Interviewer: The starting design is a 94-residue minibinder: SFLSEDTIRFMKAFKPINKAADNDDMIELMDLMEKAVETGLSEKLLEALIAKLEEVKENLGEEYAPQVEEMISILRENPSVEMPEAVIDMFDNQ

Its target is a TfoX C-terminal domain-containing protein from Pseudomonadota: MAALSSLMGLGQKSQAMLAEIGIVDTERFLASDPFELYRAMAEAGVPVSLNLLYAMIGAQEQCHWQQVKRERRLDILMRLEDMGIAVK

Modelled complex:
Amino acid sequence: MAALSSLMGLGQKSQAMLAEIGIVDTERFLASDPFELYRAMAEAGVPVSLNLLYAMIGAQEQCHWQQVKRERRLDILMRLEDMGIAVK
Amino acid sequence: SFLSEDTIRFMKAFKPINKAADNDDMIELMDLMEKAVETGLSEKLLEALIAKLEEVKENLGEEYAPQVEEMISILRENPSVEMPEAVIDMFDNQ
Repeated sequence: MAALSSLMGLGQKSQAMLAEIGIVDTERFLASDPFELYRAMAEAGVPVSLNLLYAMIGAQEQCHWQQVKRERRLDILMRLEDMGIAVK
Repeated sequence: SFLSEDTIRFMKAFKPINKAADNDDMIELMDLMEKAVETGLSEKLLEALIAKLEEVKENLGEEYAPQVEEMISILRENPSVEMPEAVIDMFDNQ
């Protein structure tokens, strides 16, 4: 089981945020829907942001979070709206 | 539109920081800049932004300290949302 520290784009604070909702290993993280992780973090009182969501998506897809933001921001916002997830 | 000399210097100092800093630091820094654009650059938010830049300087070490120090100096001498706006726009338009 590989620790979250082995993932590109996730630093210690991001790993701690994932740990707040029980995600502490790479396999669990990669199997998870990043939009559901965002929702779960928000519901648990973790200080989430869209930039963190971009970073989680980027870590799963091996793409820098700023590239995810630049290329997919509108699609991501539309997905959050379709899911009824409030944007912070 | 026309950018001030301070804003241009801020952007130039930011570019290497953005490339070198870890993602947690850059996420937090960009979150603060976006908040400043959304709400205005209050004294509290200005101090939070400067404090985060000091943390980024400590984490990056001596190689990037001059760039971070220049960003801090500009914000202390001319606190304006123009610098956060320019940084955000730089990456939204790439």

How does the binder sit?

Designer: Mostly on its second helix. Binder Asn23 and Asp24 meet the target from Gly9 to Ser14, where a loop enters a helix. Binder Ile27 and Met30 lie against target Trp65, while binder Glu28, Asp31 and Glu34 make polar contacts. From the first and fifth helices, binder Asn18 and Phe91 reach target Gln66. These structures and all the binding changes are computed, not measured in a lab.

Interviewer: Binder Ile27 rests on target Asn51 and Trp65, and binder Glu28 forms a salt bridge with target Lys13. Tell me if Ile27 to Ser with Glu28 to Trp compromises binding.

Designer: Yes, predicted binding is badly compromised, and no reliable pose emerges. Losing both a nonpolar contact and a charge pair could explain it, though their effects can't be separated.

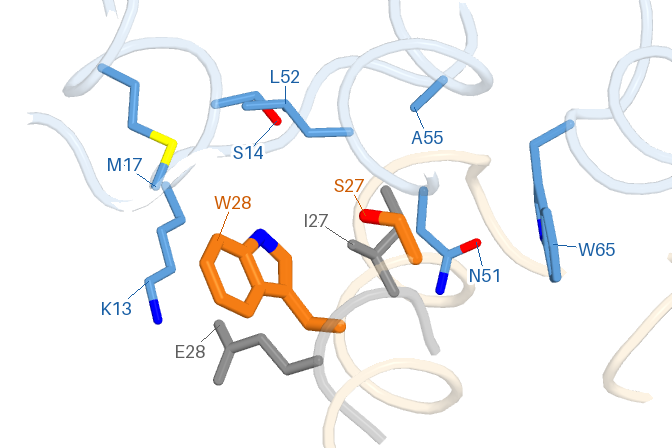
Binder Ile27 to Ser and Glu28 to Trp, with old side chains gray, new ones orange, and target residues, including Lys13, Asn51 and Trp65, blue. Only one of the repeated predictions is pictured each time, with dashes for its possible hydrogen bonds; the text goes by what most predictions agree on, which may be fewer bonds.

Interviewer: Binder Asn23 hydrogen-bonds to the target's Gly9 backbone and touches its Trp65. Does a variant with Asn23 to Ile and Ile27 to His bind more tightly than the starting design?

Designer: No; modelled binding is far weaker, with no dependable placement. Isoleucine's side chain cannot hydrogen-bond, and histidine may be too polar or bulky beside the target's tryptophan.

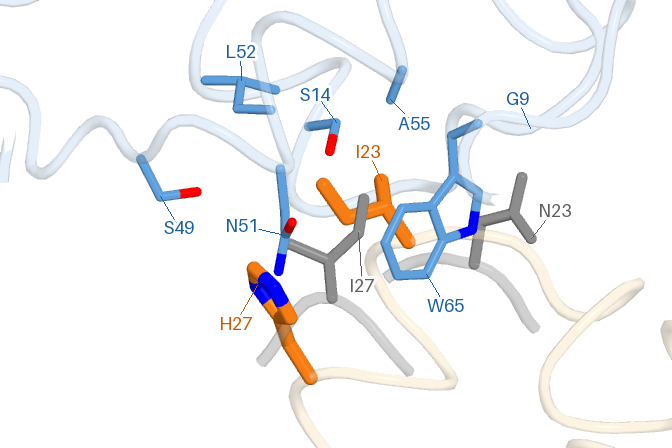
Binder Asn23 to Ile and Ile27 to His, near target Gly9, Asn51 and Trp65.

Interviewer: What happens to affinity when Ile27 to Val is introduced alone?

Designer: Predicted affinity holds steady, so the starting design remains the incumbent, our best so far. Valine still touches target Asn51 and Trp65, suggesting that a slightly smaller branched, nonpolar side chain is enough.

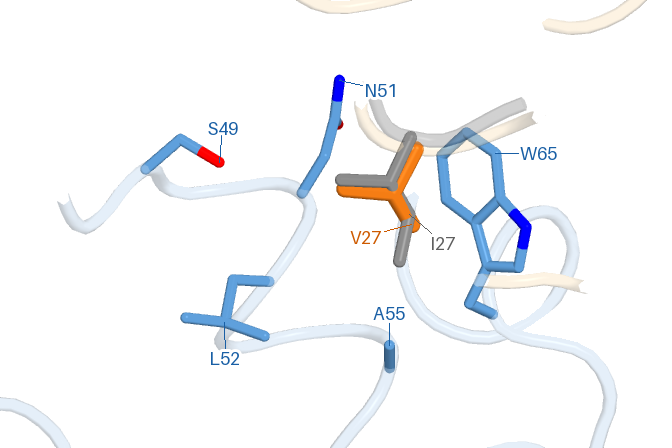
Binder Ile27 to Val, near target Asn51, Leu52 and Trp65.

Interviewer: Binder Leu41 sits in a loop, without lasting target contact. What would you expect from Leu41 to Phe?

Designer: Expect stronger binding, probably; this variant becomes the incumbent. Phenylalanine makes no lasting contact either, so the interface contacts don't explain the gain.

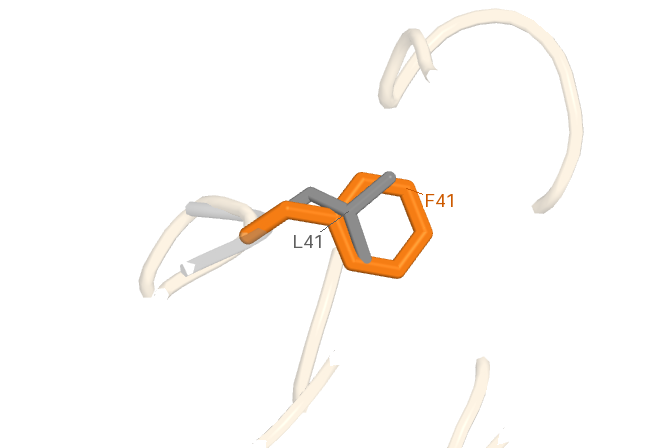
Binder Leu41 to Phe, with no target residue close enough to draw.

Interviewer: Binder Lys52, in the third helix, lies near the like charge of target Lys13. How does Lys52 to Asp stack up against the incumbent?

Designer: Far behind it in predicted binding, and without a trustworthy pose. Reversing the charge should relieve repulsion, so the contacts offer no explanation. Perhaps aspartate, a poor helix former, unsettles an already acidic binder.

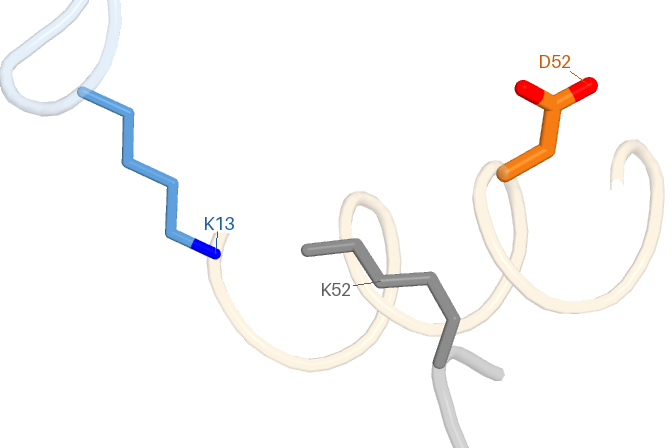
Binder Lys52 to Asp, overlaid on the earlier design's pose near target Lys13.

Interviewer: Binder Leu45, also in the third helix, has no steady target partner. Binder Phe91 leans on target Gln66, and its backbone hydrogen-bonds to target Arg70. Tell me if Leu45 to Ile with Phe91 to Val compromises binding.

Designer: It doesn't; it strengthens predicted binding, and both are carried forward. Valine keeps both contacts, while Ile45 gains none. The aromatic ring seems dispensable, but either replacement could account for the improvement.

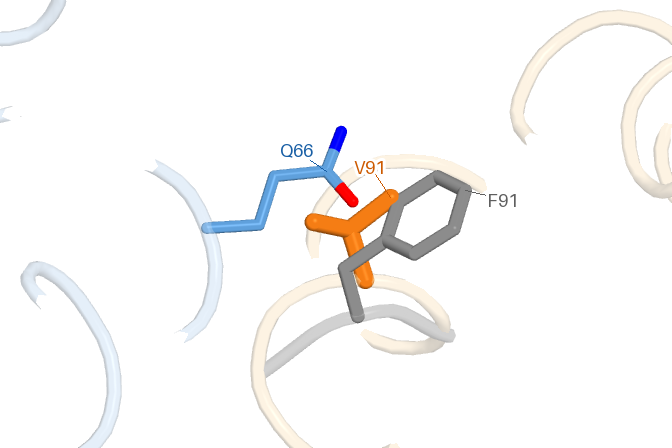
Binder Phe91 to Val, beside target Gln66.

Interviewer: Binder Asn23 now also hydrogen-bonds to target His64. Does a variant with Asn23 to His and Val91 to Leu bind more tightly than the incumbent?

Designer: No; computed binding is weaker. Histidine retains the contacts with target Gly9 and Trp65 but loses that bond to His64, and leucine keeps valine's contacts. The missing bond or the extra bulk may be responsible.

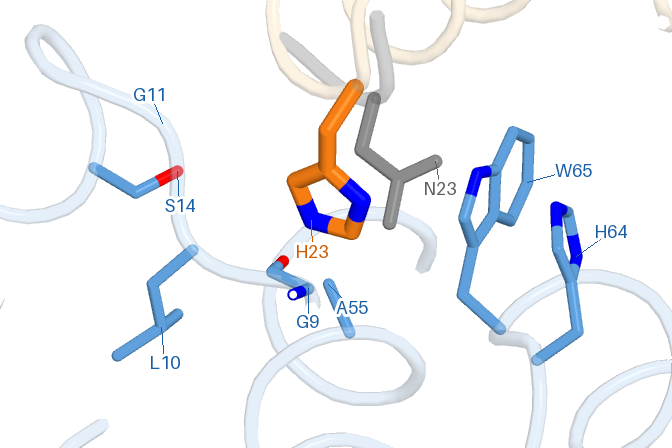
Binder Asn23 to His, near target Gly9, His64 and Trp65.

Interviewer: Binder Asp24 hydrogen-bonds to target Ser14 and the backbone of target Gln12 and Lys13. Binder Asp31 bonds to target Ser49 and Asn51. What would you expect from Asp24 to Leu with Asp31 to Leu?

Designer: Expect much weaker binding, with no clear docking position. Aspartate suits the start of a helix, where backbone NH groups lack partners. Leucine's side chain accepts no hydrogen bonds, so both polar anchors are probably lost.

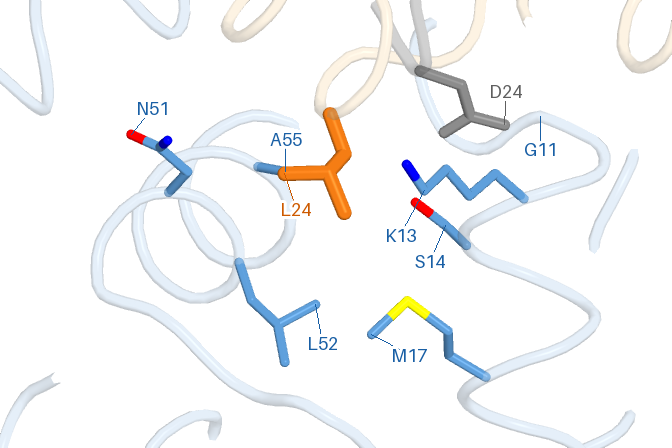
Binder Asp24 to Leu, near target Gly11, Lys13 and Ser14.

Interviewer: Binder Ile27 still rests on target Asn51 and Trp65, and binder Val91 on target Gln66. How does Ile27 to Met with Val91 to Phe compare with the incumbent?

Designer: Far behind on modelled binding, and its placement is uncertain. Earlier designs dock with Phe91, so suspicion falls on methionine, whose long, flexible chain may fit poorly where isoleucine and valine both serve.

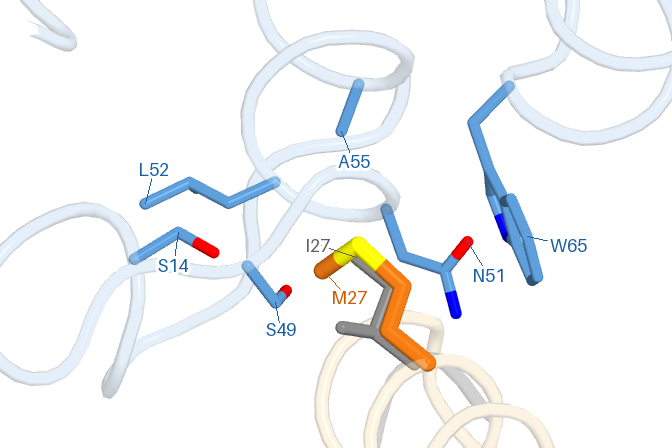
Binder Ile27 to Met, near target Asn51, Leu52 and Trp65.

Interviewer: Binder Glu34 hydrogen-bonds to target Asn51 and pairs with target Lys69. Tell me if Glu34 to Leu with Val91 to Trp compromises binding.

Designer: Yes, severely in the prediction, which yields no convincing complex. Leucine cannot form the salt bridge, and tryptophan may crowd target Gln66.

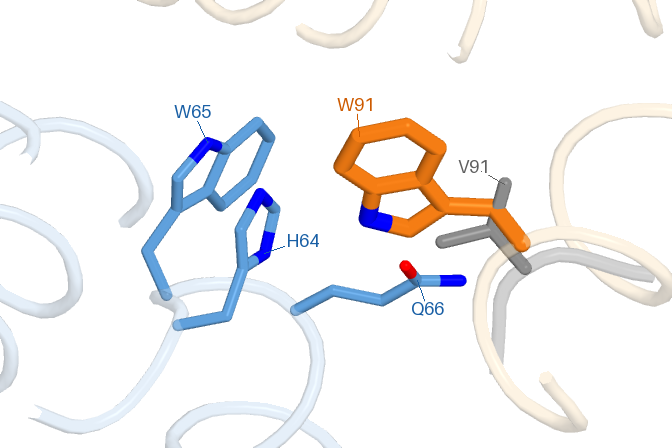
Binder Val91 to Trp, near target His64, Trp65 and Gln66.

Interviewer: What happens to affinity with Asn23 to Tyr alone, at the position that bonds to target Gly9 and His64?

Designer: Predicted affinity falls sharply. Tyrosine lies against target Gly9, His64 and Trp65 but makes neither hydrogen bond, and a new bond from binder Gln94 to target Gln66 doesn't compensate. This spot appears to prefer a small polar group.

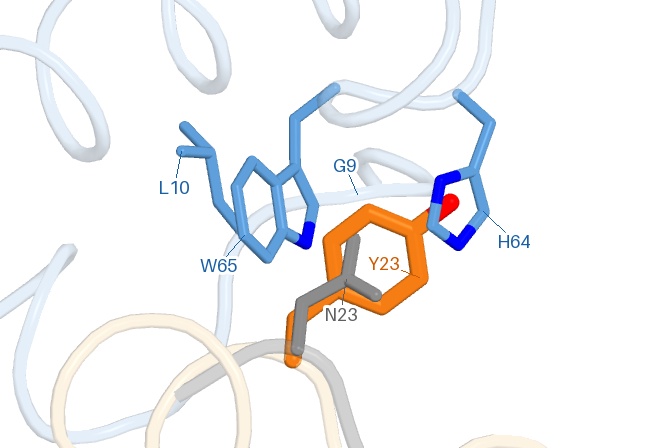
Binder Asn23 to Tyr, near target Gly9, His64 and Trp65.

Interviewer: Binder Met30 lies against target Trp65, and binder Val91 contacts target Gln66 and Arg70. What would you expect from Met30 to Thr with Val91 to Lys?

Designer: Expect far weaker binding, likely. Threonine still reaches the tryptophan, but lysine only grazes target Trp65, Gln66 and Arg70, and the backbone hydrogen bond is gone. Positive charge may be unwelcome near that arginine, though the shorter threonine could contribute too.

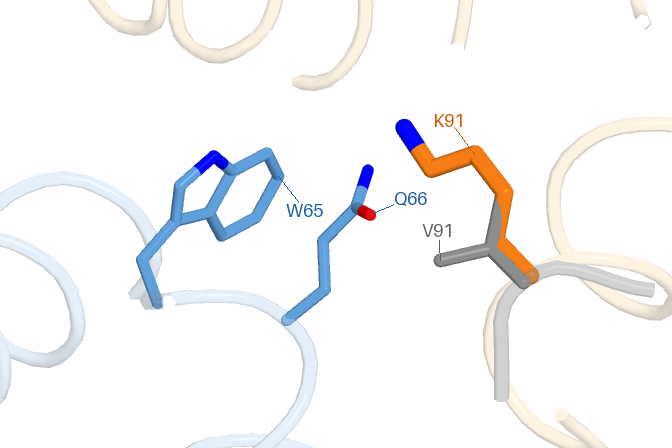
Binder Val91 to Lys, near target Trp65 and Gln66.

Interviewer: Take Asn23 to Tyr again, now with Glu34 to Gln at the salt bridge to target Lys69. How does that variant stack up?

Designer: Far behind the incumbent in computed binding, with no settled pose. Tyrosine is already costly alone, so this says little about glutamine, although a neutral amide cannot keep the charge pair.

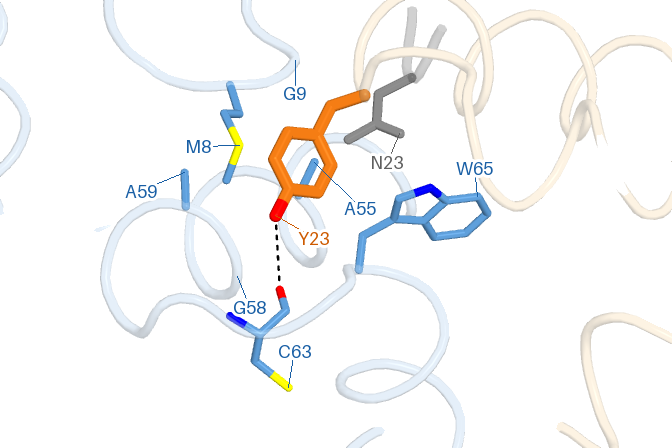
Binder Asn23 to Tyr, near target Met8, Gly9 and Trp65.

Interviewer: Binder Leu49, in the third helix, has no regular target contact, and binder Ile88, in the fifth, just brushes target Lys69. Tell me if Leu49 to Ile with Ile88 to Thr compromises binding.

Designer: No, predicted binding is intact but no better, so the incumbent stays. Neither new residue holds a target contact, which suggests these positions are peripheral.

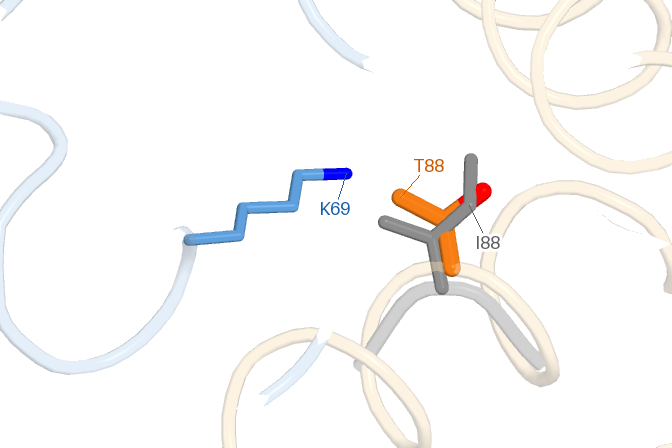
Binder Ile88 to Thr, near target Lys69.

Interviewer: Binder Asn23 and Asp24 both hydrogen-bond to the target's backbone. Does a variant with Asn23 to His and Asp24 to Thr bind more tightly than the incumbent?

Designer: No; modelled binding is much weaker. Histidine touches target Met8, Gly9 and Trp65 and bonds to target His64, but loses the backbone bond. Threonine bonds only to the backbone of target Gly11. Losing aspartate's network probably matters, although that replacement is never tried alone.

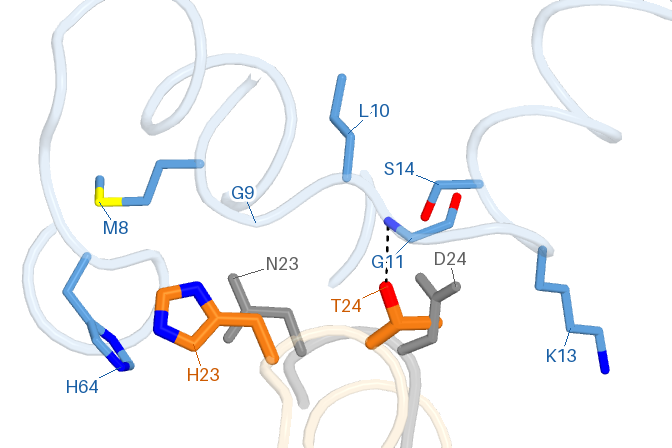
Binder Asp24 to Thr and Asn23 to His, near target Gly9, Gly11, Ser14 and His64.

Interviewer: Binder Ala86, in the fifth helix, lacks a stable target contact. What happens to affinity when Ala86 to Glu accompanies Ile27 to Met, beside target Trp65?

Designer: Predicted affinity falls steeply, and the binder can't be placed reliably. Both variants carrying Met27 fare this way, which strengthens the inference that the position needs a compact side chain.

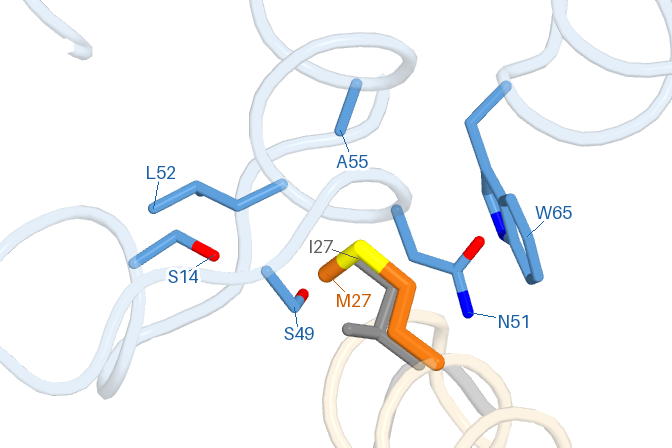
Binder Ile27 to Met, near target Asn51, Ala55 and Trp65.

Interviewer: Binder Lys12 and Phe14, in the first helix, make no sustained target contact. What would you expect from Lys12 to Glu with Phe14 to Tyr?

Designer: Expect stronger binding, probably, and both join the incumbent. Glu12 has no steady partner, Tyr14 skims target Gln66, and binder Met30 now also touches target Asn51. A subtle shift in seating might help, but these contacts don't establish the cause or which replacement matters.

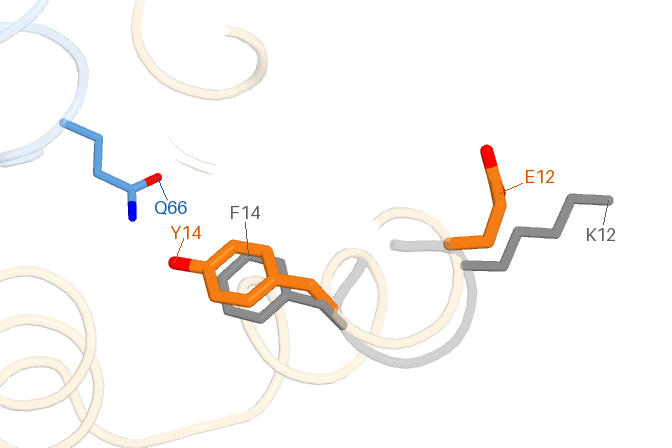
Binder Phe14 to Tyr and Lys12 to Glu, with target Gln66.

Interviewer: Binder Lys44 and Val81, in the third and fifth helices, also lack steady target partners. How does Lys44 to Glu with Val81 to Glu stack up?

Designer: Roughly level in predicted binding, so neither is kept. Neither glutamate engages the target, and extra negative charge alone seems insufficient.

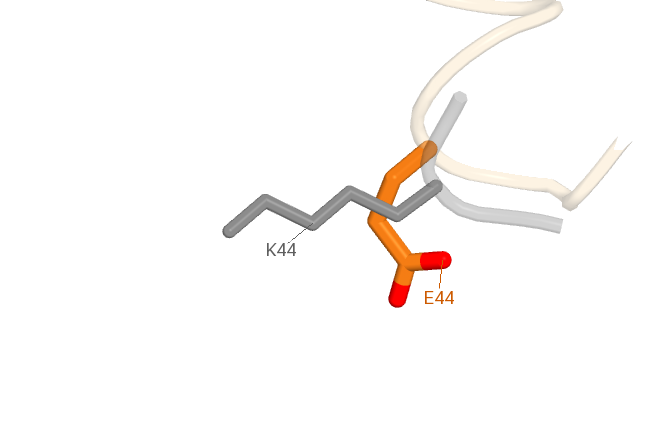
Binder Lys44 to Glu, with no target residue near enough to show.

Interviewer: Binder Glu28 pairs with target Lys13, and binder Met30 rests on target Asn51 and Trp65. Tell me if Glu28 to Trp with Met30 to Trp compromises binding.

Designer: Yes, predicted binding suffers greatly, and no credible pose remains. Two bulky rings may keep the helix from seating, and tryptophan cannot supply the salt bridge.

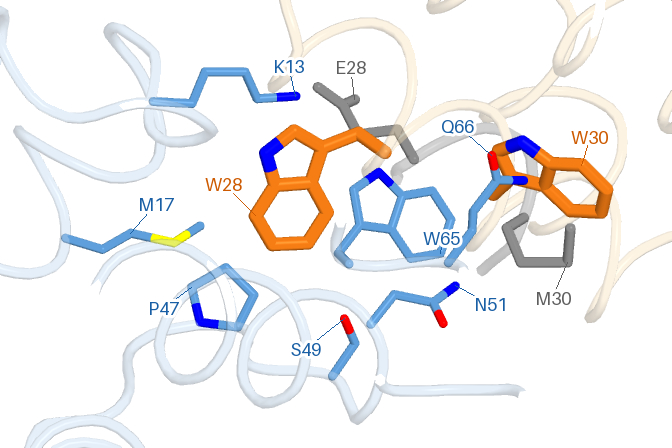
Binder Met30 to Trp and Glu28 to Trp, near target Lys13, Asn51 and Trp65.

Interviewer: Which design comes out best overall?

Designer: The one carrying Lys12 to Glu, Phe14 to Tyr, Leu41 to Phe, Leu45 to Ile and Phe91 to Val: SFLSEDTIRFMEAYKPINKAADNDDMIELMDLMEKAVETGFSEKILEALIAKLEEVKENLGEEYAPQVEEMISILRENPSVEMPEAVIDMVDNQ

Its predicted binding is far better than the starting design's, and its interface is modelled with confidence. The second helix keeps its sequence and most contacts, though binder Asn23 now rests on target Gly9 and Trp65 without its hydrogen bonds. Binder Asp92 adds a salt bridge to target Lys69.

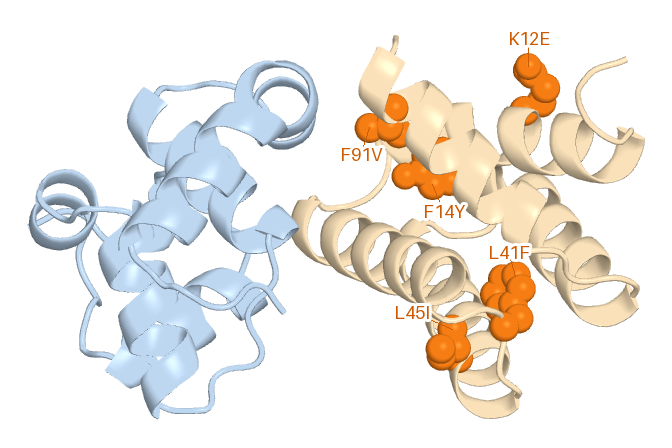
The whole final complex, with the target pale blue, the binder pale orange, and side chains that differ from the start as orange spheres.

Interviewer: So what does this target want from a binder?

Designer: The predictions favor a helix with modest nonpolar side chains against target Trp65, surrounded by polar anchors. On the binder, that means isoleucine or valine at 27, methionine at 30 and a small asparagine at 23. They favor keeping binder Asp24 at the start of the target's helix, Asp31 by target Ser49 and Asn51, and binder Glu28 and Glu34 opposite target Lys13 and Lys69. The evidence for those acids and Met30 comes from contacts and paired replacements only.

At binder position 91, valine suffices beside target Gln66, which also bonds to binder Asn18. The predictions argue against bulky rings at binder positions 23, 28 and 30, polar or longer side chains at 27, lysine or tryptophan at 91, and aspartate at 52, though most of these are also seen only in pairs. They favor preserving the contacts of the second helix and seeking gains at the edge of the interface and beyond it.